# Fitting a nanobody to a response regulator receiver domain

The site on this Leeuwenhoekiella response regulator receiver domain-containing protein posed a mixed chemical problem. A helix, a loop and a short strand placed aromatic side chains, backbone polar groups and charges of both signs close together. A binder had to cover the nonpolar surface without leaving the polar groups short of partners.

Target sequence: MEQEVFIIDDDKVICKVHQYLIAHVLKTVTSIFVDAAEALDVIQKNSFSKGYLIYLDINMPELNGWEFIKQLERLKNPERFVIILVTSSVDVADKWKASQFECVKGYVEKPLTKAKLINLNW

Starting nanobody (VHH), numbered sequentially along the chain: EVQLVESGGGLVQAGGSLGLSCSASGLTFREYSMGWYRQAPGKQREFVARIGKFGGEKYADTVKGRFTISRDNAKNTVYLQMNSLKPEDTAVYYCSSDRRRAPEYWGQGTLVTVSS

Structure prediction before any mutation:
Amino acid sequence: MEQEVFIIDDDKVICKVHQYLIAHVLKTVTSIFVDAAEALDVIQKNSFSKGYLIYLDINMPELNGWEFIKQLERLKNPERFVIILVTSSVDVADKWKASQFECVKGYVEKPLTKAKLINLNW
Amino acid sequence: EVQLVESGGGLVQAGGSLGLSCSASGLTFREYSMGWYRQAPGKQREFVARIGKFGGEKYADTVKGRFTISRDNAKNTVYLQMNSLKPEDTAVYYCSSDRRRAPEYWGQGTLVTVSS
């Protein structure tokens, strides 16, 4: 199954920093989205067999990370989504909430580092 | 086959402590949230505690401050440490696992009896 790598964060500078790190570690092409709704639109227009690895910020205007995940759960073949939350939140309540989503496979506190990417072990 | 196996149940005096464990097999443990429920004779099964796959613990109000849930992903095991036990804690305790918002799998249960 072919897999796309998306980086979604409303801060454009953060997106570029994360892209550099993720592309270096994963040796793959990544796509940046500062607007989660645009990422969702692209996913909805693509093949239902295409997989996605998504590095996702929680706190974003309009369509926040939680709402983005809920939208993905409603799409066809939601098992194709692998979400790594990358967030400034250290709140136990956010970790608990993230645990309720099957497609969420990681929870990483900012700043994202090479070591943190390697330790996700997925 | 997914199997959840509880152990550590028994008879204990009020005010005492007891540790339960639940070993899981047939699943990728780190991807599951784990929980404990209990059922007293003639009552409905009730929530006790849950620990998320990324951490984050929730407790029933009736056990907060007395019970502690923890997990060891290397051993595929979830634990419930029960302190300051009361006769109303007497129940069959069930281990559960889930990847969403409700239990998917259940253990067979272990009996805890708290004598006054």
């Amino acid at each position: 199954m072919e897999q796309e790598v998306f980086i979604i964060d409303d801060d454009k500078v953060i997106c570029k920093v994360h892209q550099y790190l993720i592309a270096h570690v994963l040796k793959t092409v990544t796509s940046i989205f500062v607007d989660a709704a645009e990422a969702l639109d692209v996913i909805q227009k693509n093949s239902f067999s295409k997989g996605y690895l998504i590095y996702l910020d929680i706190n974003m205007p309009e369509l926040n990370g939680w709402e983005f995940i809920k939208q993905l759960e409603r799409l066809k073949n939601p098992e194709r989504f692998v979400i790594i939350l990358v967030t400034s939140s250290v709140d136990v309540a956010d970790k608990w909430k993230a645990s309720q989503f099957e497609c969420v496979k990681g929870y990483v506190e900012k700043p994202l580092t090479k070591a943190k990417l390697i330790n996700l072990n997925w | 086959e997914v199997q959840l196996v509880e152990s550590g149940g028994g008879l204990v005096q009020a005010g005492g402590s007891l540790g339960l464990s639940c070993s899981a097999s047939g699943l990728t443990f780190r991807e599951y949230s784990m929980g404990w429920y209990r059922q007293a004779p003639g009552k409905q099964r009730e929530f006790v505690a849950r620990i998320g796959k990324f951490g984050g613990e929730k407790y029933a109000d009736t056990v907060k401050g007395r019970f502690t849930i923890s997990r060891d992903n290397a051993k595929n095991t979830v634990y419930l440490q029960m302190n300051s036990l009361k006769p109303e804690d007497t129940a069959v305790y069930y281990c559960s696992s889930d990847r969403r918002r409700a239990p998917e799998y259940w253990g067979q249960g272990t009996l805890v009896t708290v004598s006054s």

All structures and effects on binding described here were computed, and none was measured in a laboratory. Each variant was built on the best design so far, called the template, and compared with it.

## The CDR2 tip and its neighbours

K53Y+K58M gave a large predicted loss. In the template, binder Lys53 lay against target Ser99 and hydrogen-bonded to the backbone of target Phe101 and Val104, while binder Lys58 rested on target Trp96. The variant could not be placed on the target with confidence. Tyrosine lacks lysine's flexible reach and charged tip, which may have mattered, but the effects of the paired swaps could not be separated.

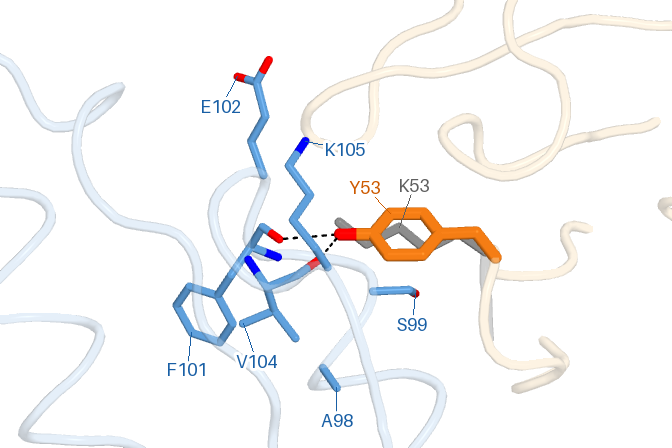
K53Y is shown near target Ser99, Phe101 and Val104, with the old side chain gray, the new one orange and target residues blue. Here and below, any dashes link polar atoms that lie close in one sampled model; the text follows the consensus of the predictions, so the two can differ.

For F54I, the predicted effect was negative. Binder Phe54 had spread across target Ala98, Ser99 and the stretch from Val104 to Tyr107, and its backbone had hydrogen-bonded to target Ser99. Isoleucine kept the position hydrophobic, yet no reliable binding mode emerged. A short, branched side chain probably could not cover the same surface as a flat ring.

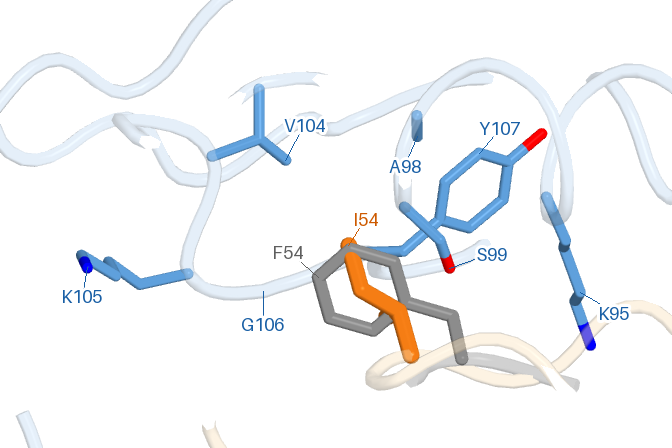
F54I is shown beside target Ala98, Ser99 and Val104 through Tyr107.

K53G brought a large predicted loss, with the nanobody's position left uncertain. Glycine removed the side chain that had reached the backbone of target Phe101 and Val104, and it also made the loop more flexible. Since this swap came alone, it suggested that binder Lys53 was an anchor, its amino group well suited to exposed carbonyl oxygens.

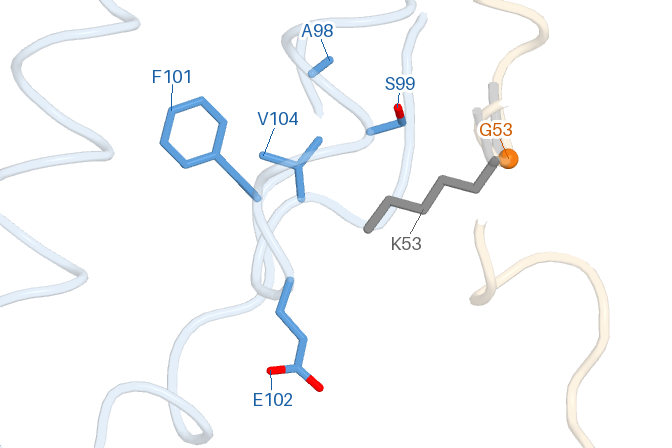
K53G is shown with target Ser99, Phe101 and Val104.

The predicted effect of G55R+R99P was strongly negative, and no dependable complex was modelled. Binder Gly55 had only grazed target Lys95, Trp96 and Ser99, so arginine brought bulk and positive charge near a target lysine. In CDR3, binder Arg99 had held target Glu102 through packing, a salt bridge and a hydrogen bond between backbones. Proline has neither a charge nor a backbone NH, so either swap could have been responsible.

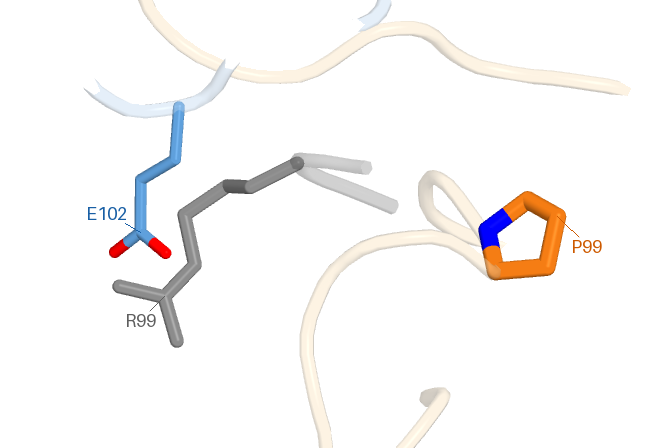
R99P is shown near target Glu102, with the variant laid onto the earlier design's pose.

F54M led to a large predicted loss. Methionine is nonpolar and can often mould itself to a surface, but here the broad contact of binder Phe54 with the target helix and strand gave way to an uncertain pose. As with isoleucine, hydrophobicity alone appeared insufficient.

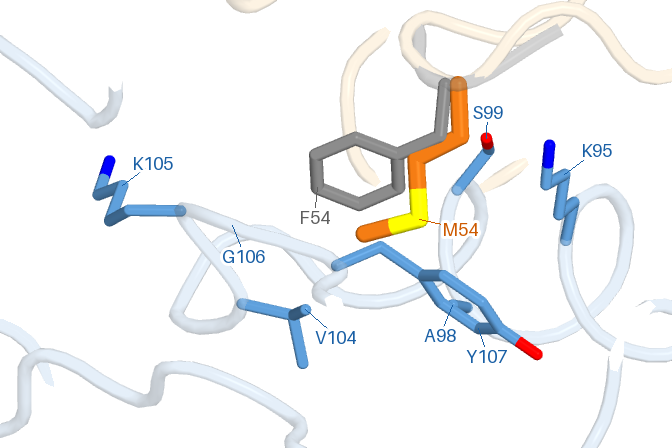
F54M is shown by target Ala98 and Val104 through Tyr107, with the variant laid onto the earlier design's pose.

With F54D+G55L came a large predicted loss and no trustworthy placement. Aspartate put a small charged group where the binder's ring had covered target Ala98, Val104 and Tyr107, and burying such a charge is usually costly. Leucine replaced a glycine that may have helped the CDR2 loop turn. Neither explanation was tested separately.

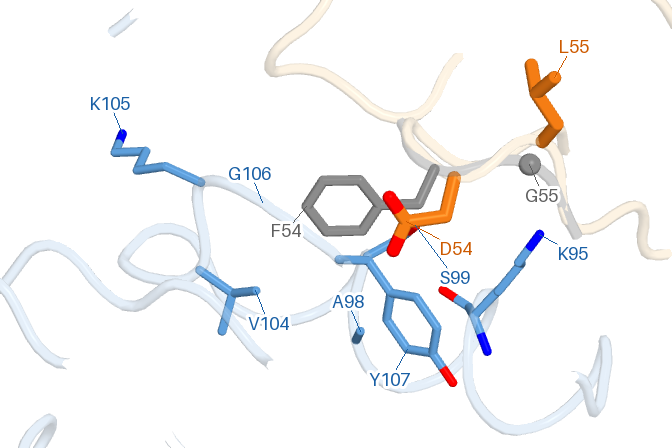
F54D+G55L is shown near target Lys95, Ser99 and Tyr107, with the variant laid onto the earlier design's pose.

F54W produced a large predicted loss. Tryptophan preserved the aromatic character of binder position 54, but the model no longer settled on a pose. The space between target Ala98 and Tyr107 therefore seemed to select for size and shape, with the larger indole fitting poorly.

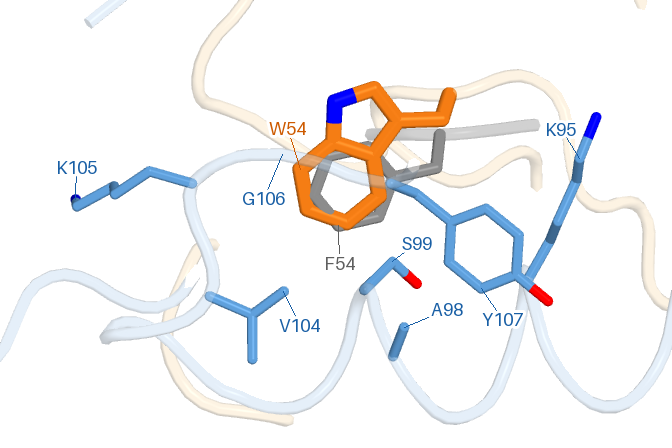
F54W is shown among target Ala98, Ser99, Val104 and Tyr107.

## The CDR3 loop and the surface facing the target helix

R99K left predicted binding about the same, and the template was unchanged. Binder Lys99 still lay against target Glu102 and formed a salt bridge with it, although the hydrogen bond between their backbones disappeared. Either long, positively charged side chain appeared able to serve this glutamate.

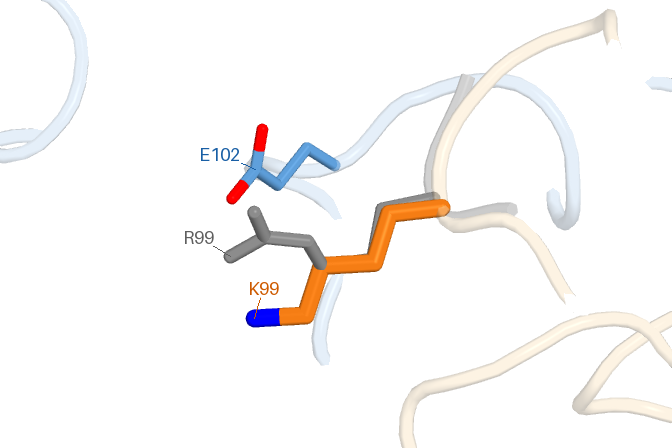
R99K is shown opposite target Glu102.

R50I yielded a predicted gain and became the template. Binder Arg50, in CDR2, had made only glancing contact with target Trp96, Ser99 and Gln100, whereas Ile50 settled against the Trp96 ring. A compact hydrocarbon probably covered the indole better than a long, charged chain that preferred water. Binder Arg99 lost its backbone hydrogen bond to target Glu102, another hint that this bond was dispensable.

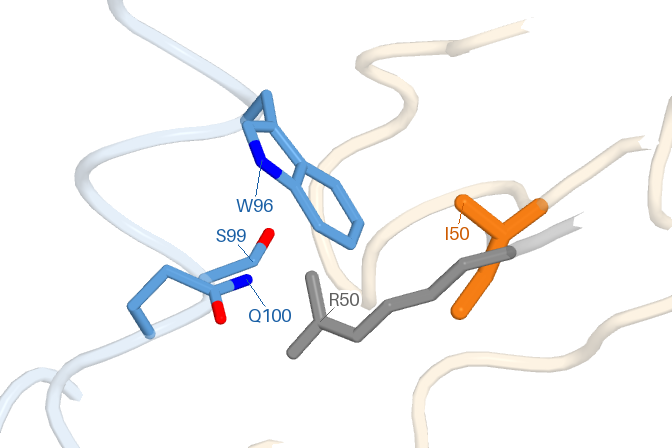
R50I is shown with target Trp96, Ser99 and Gln100.

For I50P+R99N, the predicted effect was negative. Binder Pro50 still touched target Trp96, but the short, neutral Asn99 gave up the salt bridge to target Glu102 and found no stable partner. The rest of CDR3 changed partners too: binder Arg100 lost its salt bridge to that glutamate, while binder Arg101 took one up and stopped packing against target Gln100. The missing charge was a plausible cause, though proline may also have strained the backbone.

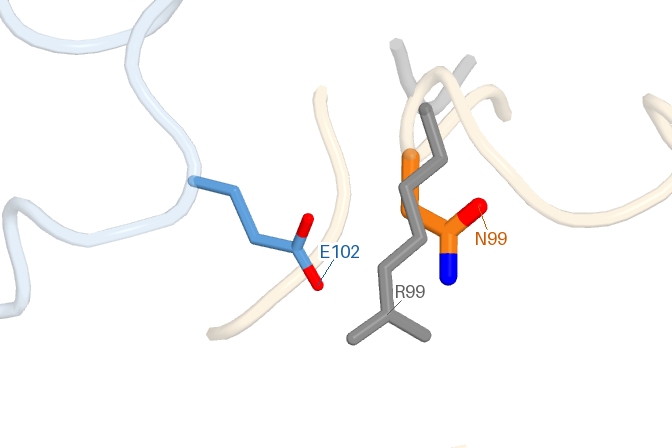
R99N is shown near target Glu102.

S33N+R100K gave a predicted gain, and both swaps entered the template. In CDR1, binder Ser33 had scarcely reached target Trp96 and Ser99, whereas the longer Asn33 hydrogen-bonded to the backbone of target Ser99. In CDR3, binder Lys100 packed against target Glu102 in place of the arginine's salt bridge. Binder Arg101 also recovered the hydrogen bond to the backbone of target Gln100 seen in the starting design. The asparagine's amide offered an attractive explanation, but neither swap was tried alone.

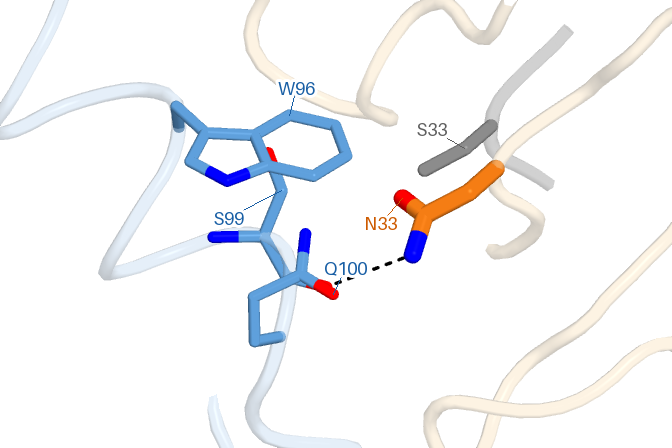
S33N is shown beside target Trp96, Ser99 and Gln100.

I50Y resulted in a large predicted loss. Where binder Ile50 had sat against target Trp96, tyrosine only brushed that residue and target Gln100. A new salt bridge between binder Lys100 and target Glu102 did not compensate. Two aromatic rings can pack well together, but the geometry here apparently suited a smaller aliphatic group.

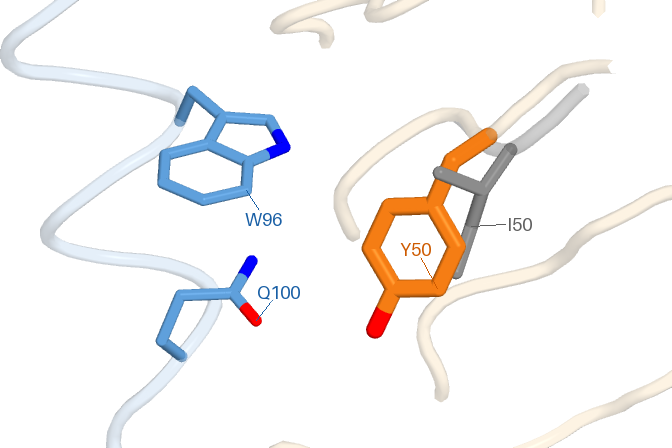
I50Y is shown near target Trp96 and Gln100.

## Around target Trp96 and the CDR1 edge

R30F+G56Y came out as a predicted loss. Binder Arg30, in CDR1, had been in faint contact with target Leu120, and Phe30 packed against target Asn121. Binder Tyr56 covered target Val92 and Trp96, which glycine had only skimmed. Meanwhile, the backbones of binder Lys53 and Phe54 lost their hydrogen bonds to target Ser99. Added packing thus did not guarantee a gain, and the contacts did not reveal which swap was costly.

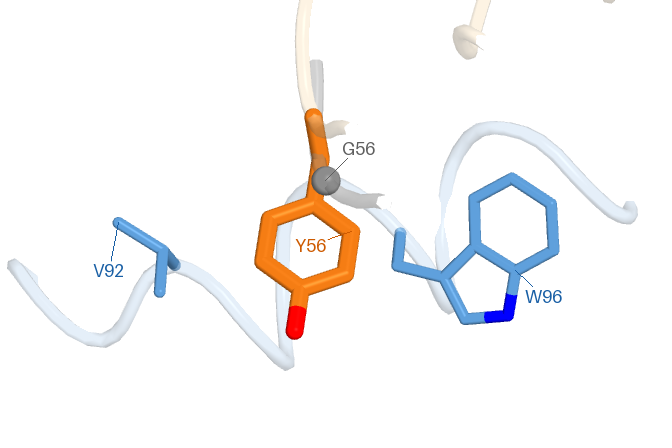
G56Y is shown with target Val92 and Trp96.

The predicted effect of G52R was strongly negative. Binder Gly52 had lain just within reach of target Trp96 and Ser99, and with arginine there the complex could not be modelled reliably. The light contact probably reflected the lack of a side chain in a tight space, with little room to add one.

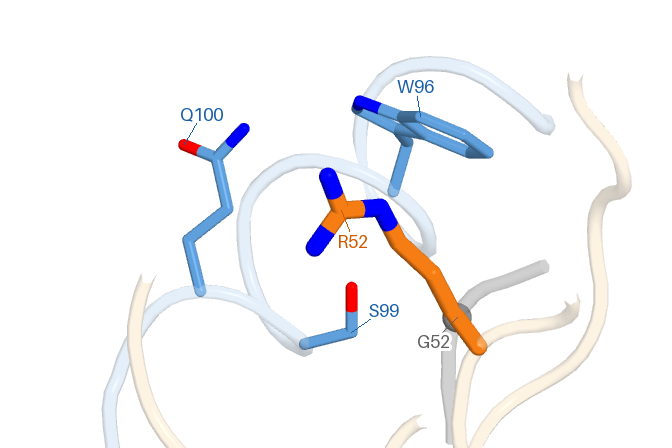
G52R is shown near target Trp96, Ser99 and Gln100.

G56A had a positive predicted effect and was carried into the template. Glycine had only skimmed target Val92 and Trp96, while the methyl group of binder Ala56 nestled against target Lys95 and Trp96. It plausibly filled a small gap and may have stiffened the loop. The backbone hydrogen bonds from binder Lys53 and Phe54 to target Ser99 vanished here too, so their absence alone was unlikely to explain the loss with R30F+G56Y.

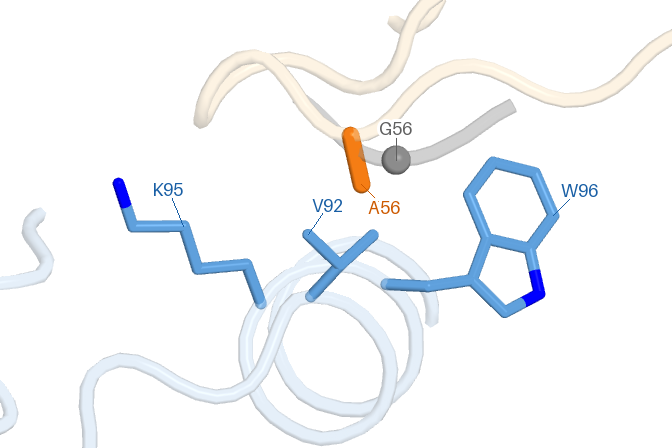
G56A is shown beside target Val92, Lys95 and Trp96.

G52K+K58W caused a large predicted loss, leaving the binding mode unresolved. Lysine put another long chain at binder position 52, close to target Trp96 and Ser99. Tryptophan replaced binder Lys58, which had rested on target Trp96. Crowding at position 52 would agree with the arginine result, so this variant said little about position 58.

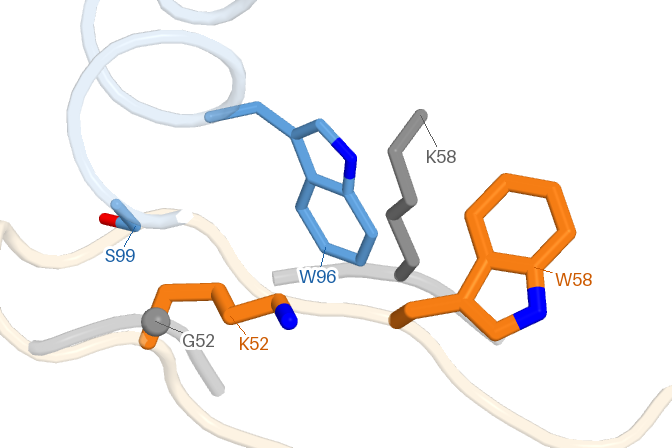
G52K+K58W is shown with target Trp96 and Ser99.

For I50F+F54Y, the model predicted a large loss and offered no convincing pose. Phenylalanine replaced the binder isoleucine that had fitted against target Trp96, echoing the earlier tyrosine swap there. At binder position 54, a hydroxyl was added to the ring that had packed from target Ala98 to Tyr107. Extra bulk at either position could have been the cause.

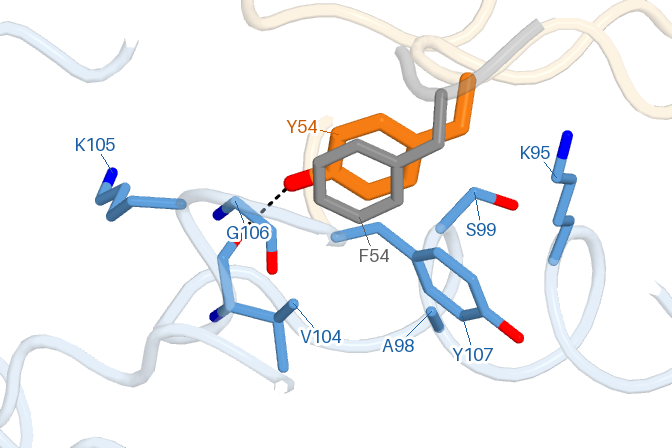
F54Y is shown by target Ala98, Ser99 and Val104 through Tyr107.

R30D+G52S registered a large predicted loss. Binder Arg30 had lightly touched target Leu120, Asn121 and Trp122, and Asp30 kept no lasting contact. Binder Ser52 went beyond glycine's slight contact, packing on target Trp96 and hydrogen-bonding to target Ser99, but binder Arg101 lost its bond to the backbone of target Gln100. Even a serine may have been enough to shift the loops, although the charge reversal at position 30 could also have been responsible.

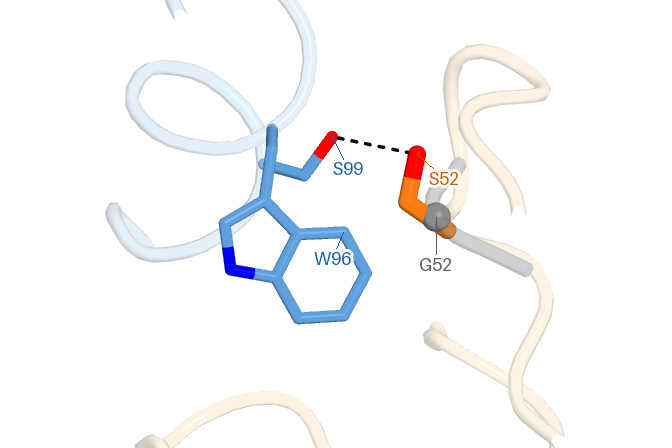
G52S is shown near target Trp96 and Ser99.

## The whole interface

The best design combined S33N+R50I+G56A+R100K. It showed a large predicted gain over the starting nanobody, and its interface was modelled with confidence.

Final sequence: EVQLVESGGGLVQAGGSLGLSCSASGLTFREYNMGWYRQAPGKQREFVAIIGKFGAEKYADTVKGRFTISRDNAKNTVYLQMNSLKPEDTAVYYCSSDRKRAPEYWGQGTLVTVSS

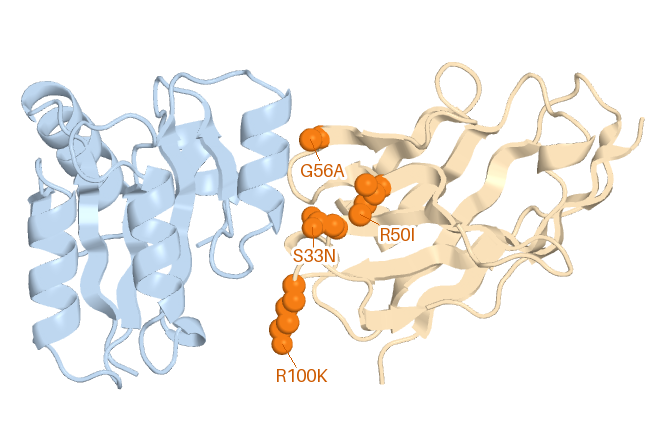
The final complex is shown with the target pale blue, the binder pale orange and the side chains that differ from the start as orange spheres.

## What this target wants from a binder

The predictions favored a CDR2 anchored by Lys53, bonding to the backbone of target Phe101 and Val104, and by Phe54, lying across target Ala98, Ser99 and Val104 through Tyr107. Every variant that changed either anchor gave a predicted loss. Around target Trp96, they favored modest nonpolar side chains, Ile50 and Ala56, alongside the original Lys58, whose role was never isolated.

Polar partners completed the modelled interface. Binder Glu31 paired with target Lys105, and binder Arg101 engaged target Glu73 and Gln100. Target Glu102 was served by a long positive side chain, arginine or lysine, at binder position 99. Binder Asn33, reaching the backbone of target Ser99, and binder Lys100, packing on target Glu102, were favored as a pair.

The predictions argued against aromatic rings at binder position 50 and against side chains at position 52. They also supported keeping binder Gly55 and Arg30, though these were only changed alongside other swaps. Overall, they favored preserving the anchors and filling the space beside target Trp96 with small, closely fitting groups.